# Substitutions in a nanobody against a STAS domain-containing protein

The target was a STAS domain-containing protein from Methanosphaera.

Target sequence: MVKELEVVNIIPRILSIGEIAKELFKEINKISDNEIILNFKGVEYMCVSFAQEYGHQKKLSKKKITETNISKENENLLNLSKNLYIY

Starting nanobody, numbered sequentially along the chain: QVQLQESGGGSVQPGGSLTLSCAASGYTDGKILIGWFRQAPGKENEGVAAINIGGGIPTYADSVKGRFTISRDNAKDTVYLRMNSLKPEDTAIYYCASIRIDRISDAATFYWGQGTQVTVSS

The predicted pose of the binder on its target:
């Protein structure tokens, strides 16, 4: 089953720290569906700390997670953080 | 104004080597990284390697560790990606990028080069 979540209904519009990513995945882990669509509509920006923790949490998740309505800049940051750790 | 110019792409056989160069200047304040990204046909852009221009240990994607080396020549404002033991799956357009991370907001801004093709085939 597939479940779509609007991230701004769960976490703030400015994704500033890694703790926010941890909270997002805590909510995702409560859902029984194996496929999750995360809708980033309304997110203003994503900071490096959030993106790195998001990438870490996504790798740990057993669910298939797809992102929609993500800005090009935020997508670039997620793609950077997927493979690389920066601090 | 941030300026990026890639060079060094080309075609090689499997097991071959190439070195990519990125002349990069015009940095502003903040935490600045220079990185290499690649995009193969039909795939998403992915980070390959990055280095902080203020110093520190380079970081690499797992798929290239031990084969690729990123380095910086501070005197020439040039970042290099030395690629050894190339495989067909390394075939992609390689982009140099400058990533400015704002010290207060931690927001990232990307500046991209035009890309250089790397093809690994017999």

All structures and binding outcomes described here were computational predictions, and none was measured.

## Ala107 to Lys

The first candidate changed Ala107 to Lys in the binder's CDR3 loop and was predicted to be an improved binder. Alanine had made no steady contact with the target, whereas lysine lay against target Tyr45. Its longer side chain probably helped by reaching an aromatic surface that a methyl group could not. This candidate became the parent, the design on which the next substitution was made.

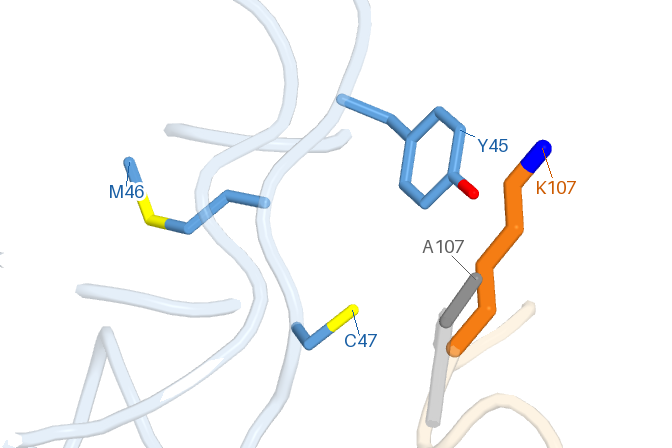
Ala107 to Lys beside target Tyr45, Met46 and Cys47, with the old side chain in gray, the new one in orange and target residues in blue. Each close-up shows one of several predicted models, with close polar atoms joined by dashes; the text follows the consensus of the predictions, so the two can differ.

## Phe110 to Ser

In predicted binding, the candidate with Phe110 to Ser in CDR3 fell far below the parent. Phenylalanine had rested against target Glu73, Asn76, Leu77 and Leu80, all helical residues, and its backbone had formed a hydrogen bond to Glu73. With serine, the binder could not be placed reliably. A small polar group presumably could not cover the leucines as the ring had, and Phe110 was kept.

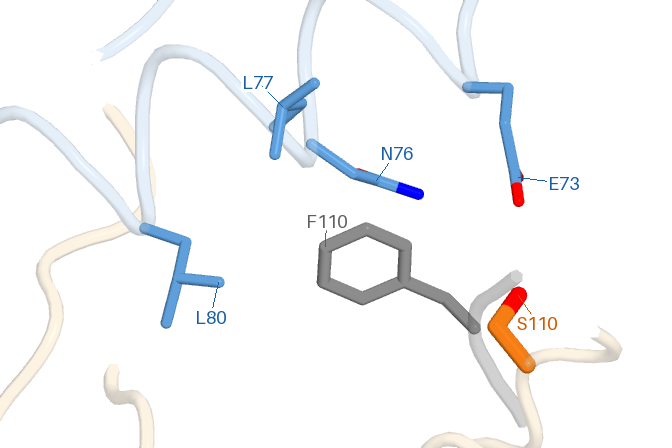
Phe110 to Ser, overlaid on the parent's pose, with target Glu73, Asn76, Leu77 and Leu80.

## Thr59 to Ile

With Thr59 to Ile in CDR2, the binder was predicted to perform far worse than the parent. Both residues touched target Leu84, but elsewhere binder Lys31 lost its contact with target Tyr87, and binder Phe110 lost its backbone hydrogen bond to target Glu73. The bulkier side chain, which lacked a hydroxyl, may have shifted how the binder sat. The substitution was dropped.

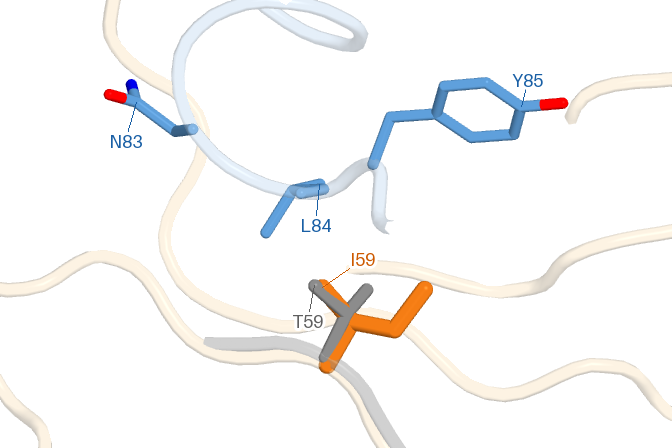
Thr59 to Ile, with the parent overlaid on the new pose, near target Asn83, Leu84 and Tyr85.

## Phe110 to Leu

The computed verdict on Phe110 to Leu in the binder was much weaker binding. The ring's contacts along the target helix gave way to a complex too uncertain to interpret. Leucine is hydrophobic but smaller than phenylalanine and not flat, which suggested that hydrophobicity alone was insufficient here. The parent was retained.

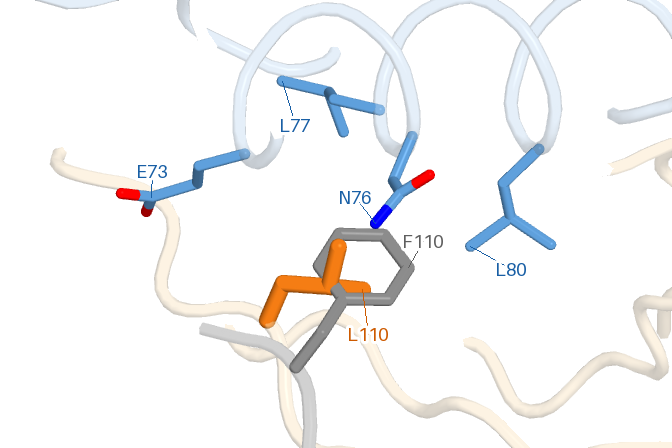
Phe110 to Leu with target Glu73, Asn76, Leu77 and Leu80.

## Phe110 to Tyr

Binder Phe110 was changed to Tyr, and the outcome was a steep decline in predicted binding. No dependable binding arrangement emerged, although the aromatic ring was preserved. The added hydroxyl may have lacked room or a polar partner near target Leu77 and Leu80. Phenylalanine stayed.

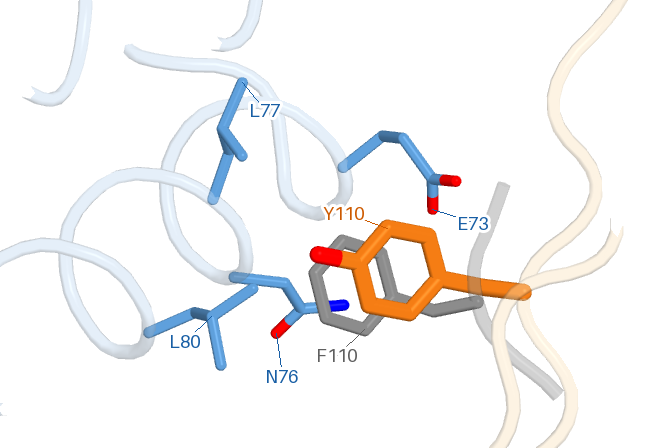
Phe110 to Tyr, superimposed on the parent's pose, with target Glu73, Asn76, Leu77 and Leu80.

## Phe110 to Ile

Following Phe110 to Ile in the binder, modelled binding was greatly reduced. The binder's position on the target was unresolved, so no new contacts could be assigned. Isoleucine branches close to the backbone and probably could not reproduce the broad face that phenylalanine presented to the helix. The parent was unchanged.

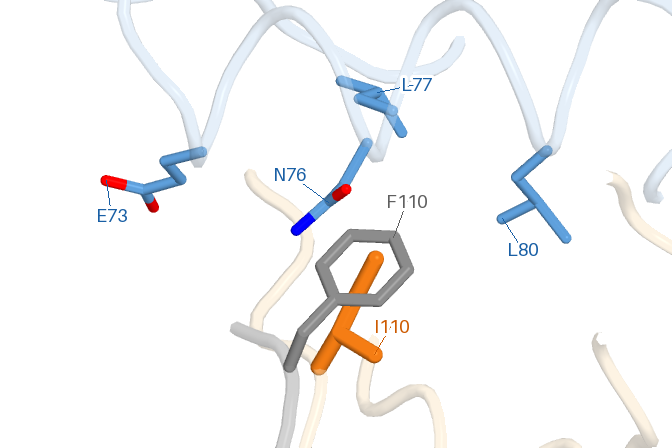
Phe110 to Ile with target Glu73, Asn76, Leu77 and Leu80.

## Ala50 to Gly

The candidate carrying Ala50 to Gly in CDR2 was predicted to be a roughly equivalent binder. Both residues only grazed target Leu84, although binder Leu33 gained a contact with target Leu80. The methyl group appeared to matter little, and the substitution was not carried forward.

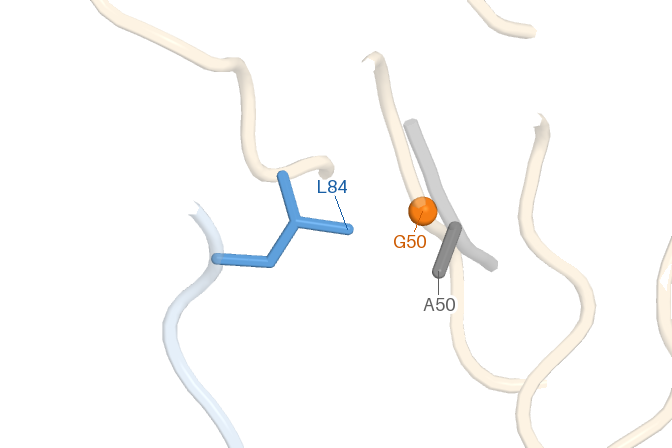
Ala50 to Gly near target Leu84.

## Lys107 to Phe

The Lys107 to Phe candidate underperformed the parent in predicted binding. Phenylalanine kept the contact with target Tyr45 and extended to target Met46 and Cys47, while binder Lys31 lost its contact with target Tyr87. Wider local packing apparently did not compensate for that loss or for removal of the positive charge. Lysine remained in the parent.

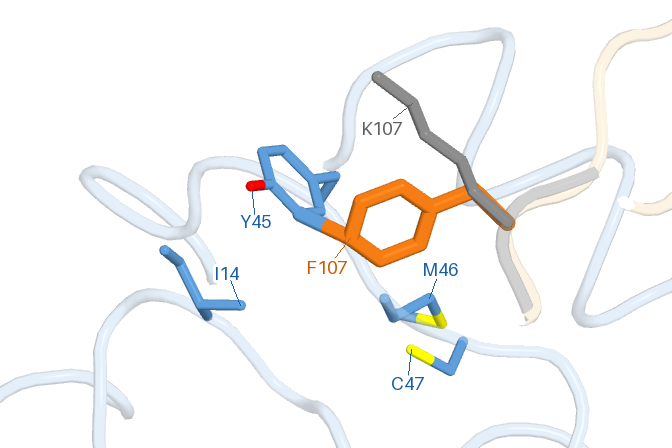
Lys107 to Phe with target Ile14, Tyr45, Met46 and Cys47.

## Ala108 to Ser

With Ala108 to Ser in CDR3, the binder was expected to bind less well than the parent. Alanine had brushed target Val48, Glu73 and Leu77. Serine no longer reached Val48, and binder Asp106 lost its backbone-to-backbone hydrogen bond with that residue. Even a hydroxyl may have been enough to displace the loop in this partly hydrophobic space, and alanine was kept.

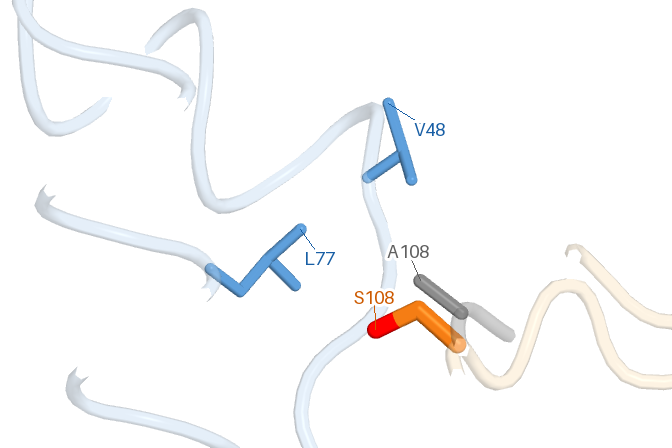
Ala108 to Ser near target Val48 and Leu77.

## Ala108 to Asn

For Ala108 to Asn in the binder, the verdict was sharply worsened predicted binding. Where alanine had lightly touched the target, asparagine left no trustworthy model of the complex. The larger polar amide probably fitted poorly beside target Val48 and Leu77. The candidate was set aside.

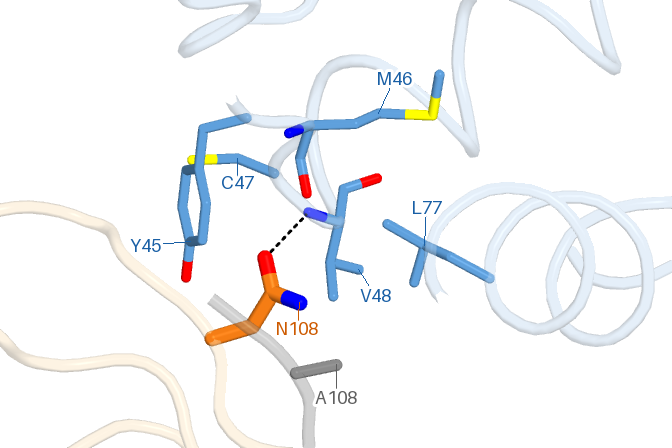
Ala108 to Asn with target Tyr45, Met46, Cys47, Val48 and Leu77.

## Thr59 to Ser

Changing binder Thr59 to Ser brought an improvement in predicted binding. Serine preserved the contact with target Leu84 and formed a hydrogen bond to the backbone of target Tyr85, a bond that threonine had made in the starting design but not in the parent. Removing the methyl branch may have let the hydroxyl approach more easily, a reading consistent with the poor result for isoleucine. This candidate, carrying Ser59 and Lys107, became the parent.

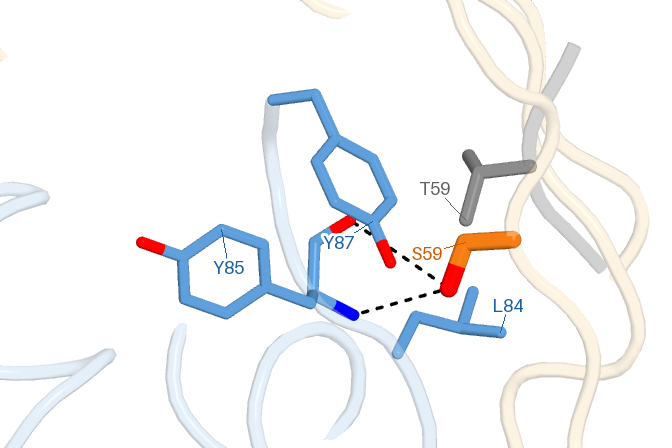
Thr59 to Ser beside target Leu84, Tyr85 and Tyr87.

## Phe110 to Lys

After Phe110 to Lys in the binder, computed binding fell steeply. In this parent, the ring had covered target Asn76, Leu77 and Leu80, but the lysine candidate had no well-defined placement. Burying a charge against leucines is generally costly, which probably compounded the loss of the ring. Phe110 was retained.

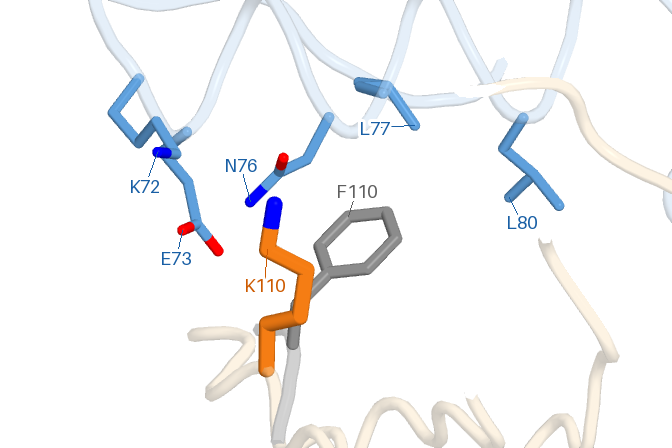
Phe110 to Lys, overlaid on the parent's pose, with target Lys72, Glu73, Asn76, Leu77 and Leu80.

## Asp106 to Asn

The candidate with Asp106 to Asn in CDR3 was predicted to be an impaired binder. Aspartate had nestled against target Cys47 and Val48, with hydrogen bonds to the backbones of Val48 and Ser49 and to the Ser49 side chain. Asparagine kept only the Cys47 contact. The residues are similar in size, so the network probably depended on the charged carboxylate, which accepts hydrogen bonds through both oxygens. Aspartate stayed.

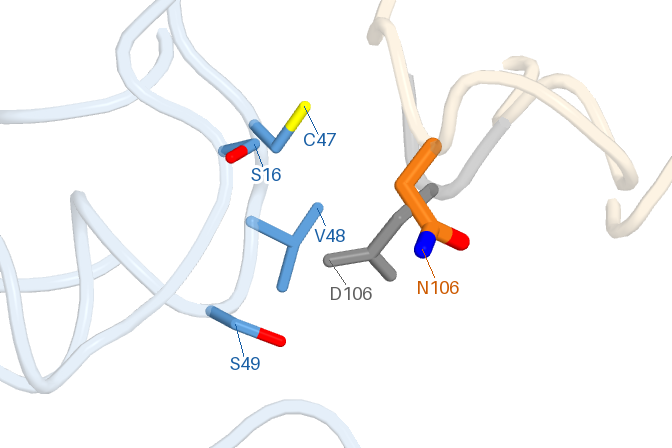
Asp106 to Asn with target Ser16, Cys47, Val48 and Ser49.

## Lys107 to Arg

The Lys107 to Arg candidate outperformed the parent in modelled binding. Arginine still lay against target Tyr45 and added a salt bridge to target Glu73. Elsewhere, binder Lys31 moved its hydrogen bond from the backbone of target Tyr87 to that of Ile86, and binder Asp106 exchanged a hydrogen bond to the target Val48 backbone for one to Tyr87. The longer reach of arginine plausibly allowed packing and charge pairing together. This candidate became the parent.

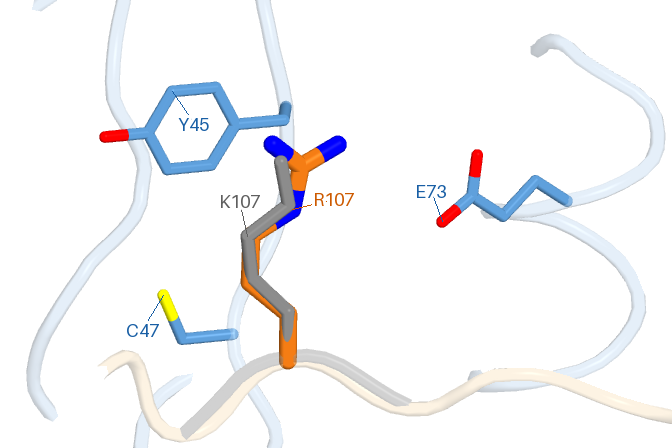
Lys107 to Arg with target Tyr45, Cys47 and Glu73.

## Ile101 to Leu

With Ile101 to Leu in CDR3, the binder fell short of the parent in predicted binding. Isoleucine had contacted target Val48, whereas leucine met target Ile86. Binder Leu33 switched from Ile86 to target Leu80, and binder Lys31 lost its hydrogen bond to the Ile86 backbone. Moving the side chain's branch point seemed to rearrange its neighbors unfavorably, and isoleucine was kept.

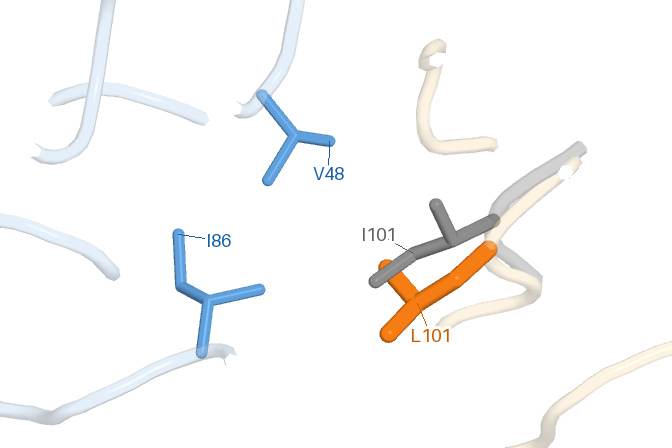
Ile101 to Leu near target Val48 and Ile86.

## Ala108 to Met

The predicted verdict on Ala108 to Met in the binder was far poorer binding. Alanine's glancing contacts with target Val48, Glu73 and Leu77 gave way to an unreliable pose. Since hydrophobic methionine fared badly as well as polar serine and asparagine, limited space was the likeliest shared explanation. The parent was retained.

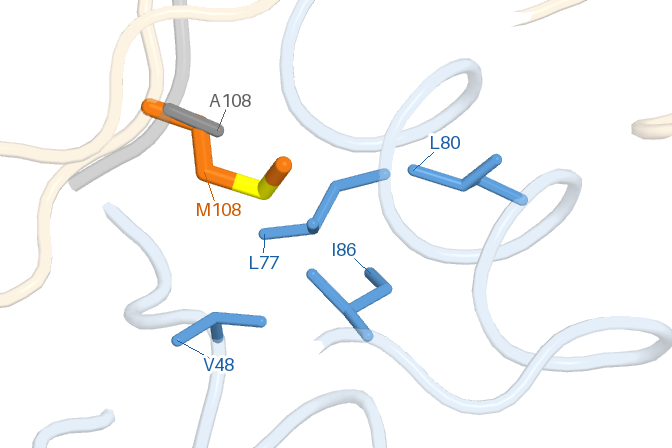
Ala108 to Met with target Val48, Leu77, Leu80 and Ile86.

## Arg107 to Tyr

Binder Arg107 was changed to Tyr, and the result was a large decline in computed binding. Tyrosine maintained contact with target Tyr45 but could not form the salt bridge to target Glu73. Binder Ile99 also lost contact with target Leu80, although binder Asp106 regained a hydrogen bond to the target Val48 backbone. As with phenylalanine, a neutral ring appeared to suit this position less than a flexible, positively charged chain. Arginine stayed.

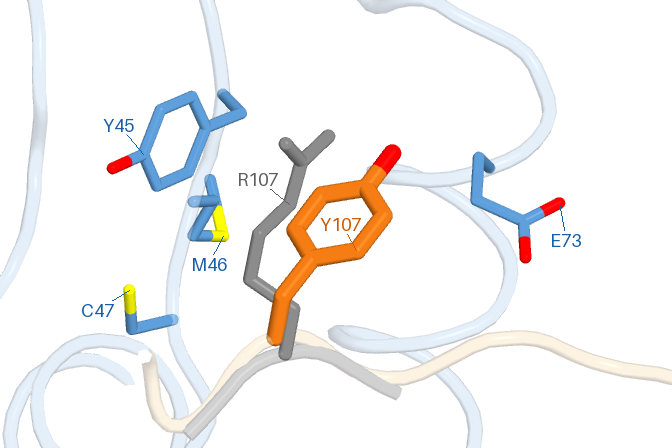
Arg107 to Tyr with target Tyr45, Met46, Cys47 and Glu73.

## Ile57 to Lys

Following Ile57 to Lys in the binder's CDR2, predicted binding was essentially unaltered. Neither residue made a lasting contact with the target, which probably explained why so large a chemical change was tolerated. The substitution was not adopted.

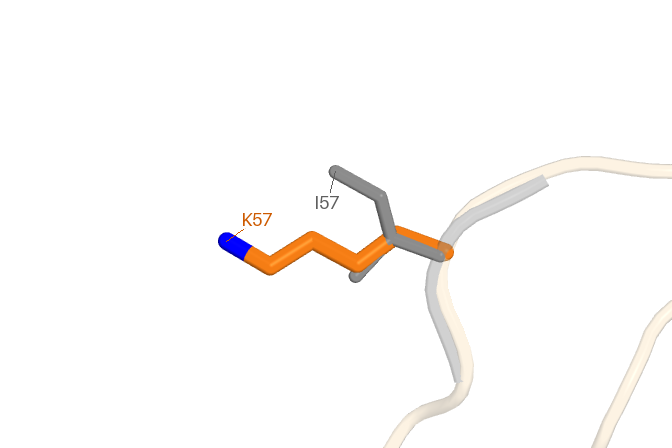
Ile57 to Lys, with no target residue close enough to be drawn.

## The final design and what the target favored

The best design combined Thr59 to Ser with Ala107 to Arg, the latter reached by way of lysine. Its interface was modelled with confidence, and its predicted binding was far better than that of the starting nanobody.

Final sequence: QVQLQESGGGSVQPGGSLTLSCAASGYTDGKILIGWFRQAPGKENEGVAAINIGGGIPSYADSVKGRFTISRDNAKDTVYLRMNSLKPEDTAIYYCASIRIDRISDRATFYWGQGTQVTVSS

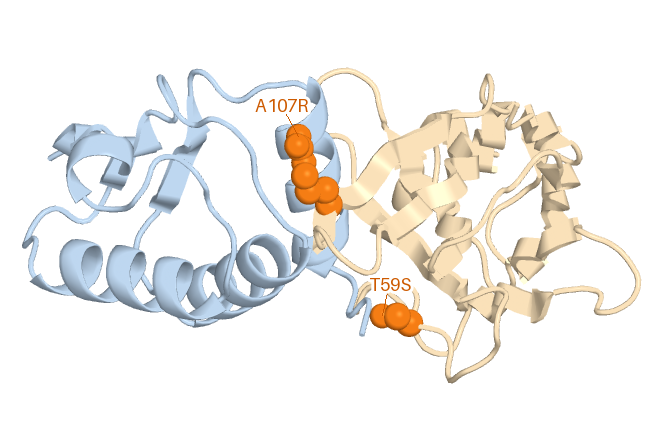
The final complex, with the target in pale blue, the binder in pale orange and the side chains of binder Ser59 and Arg107 as orange spheres.

The predictions favored a binder anchored through CDR3. Phenylalanine at position 110 covered target Asn76, Leu77 and Leu80, aspartate at 106 formed hydrogen bonds around target Val48 and Ser49, and isoleucine at 101 lay against Val48. Position 107 did best with a long, positively charged side chain able to reach both target Tyr45 and Glu73. In CDR2, position 59 favored a small hydroxyl-bearing residue beside the backbone of target Tyr85. Binder Lys31 and Leu33 met target Ile86, and framework residues, including Phe37, Glu44, Glu46 and Trp112, lined the target helix from Asn76 to Asn83, although their preferences were not tested.

The predictions argued against replacing binder Phe110, even with tyrosine, neutralizing Asp106, or changing the branching of Ile101. They also disfavored aromatic rings in place of the positive charge at 107, added hydrophobic bulk at 59, and every larger residue tried in place of Ala108.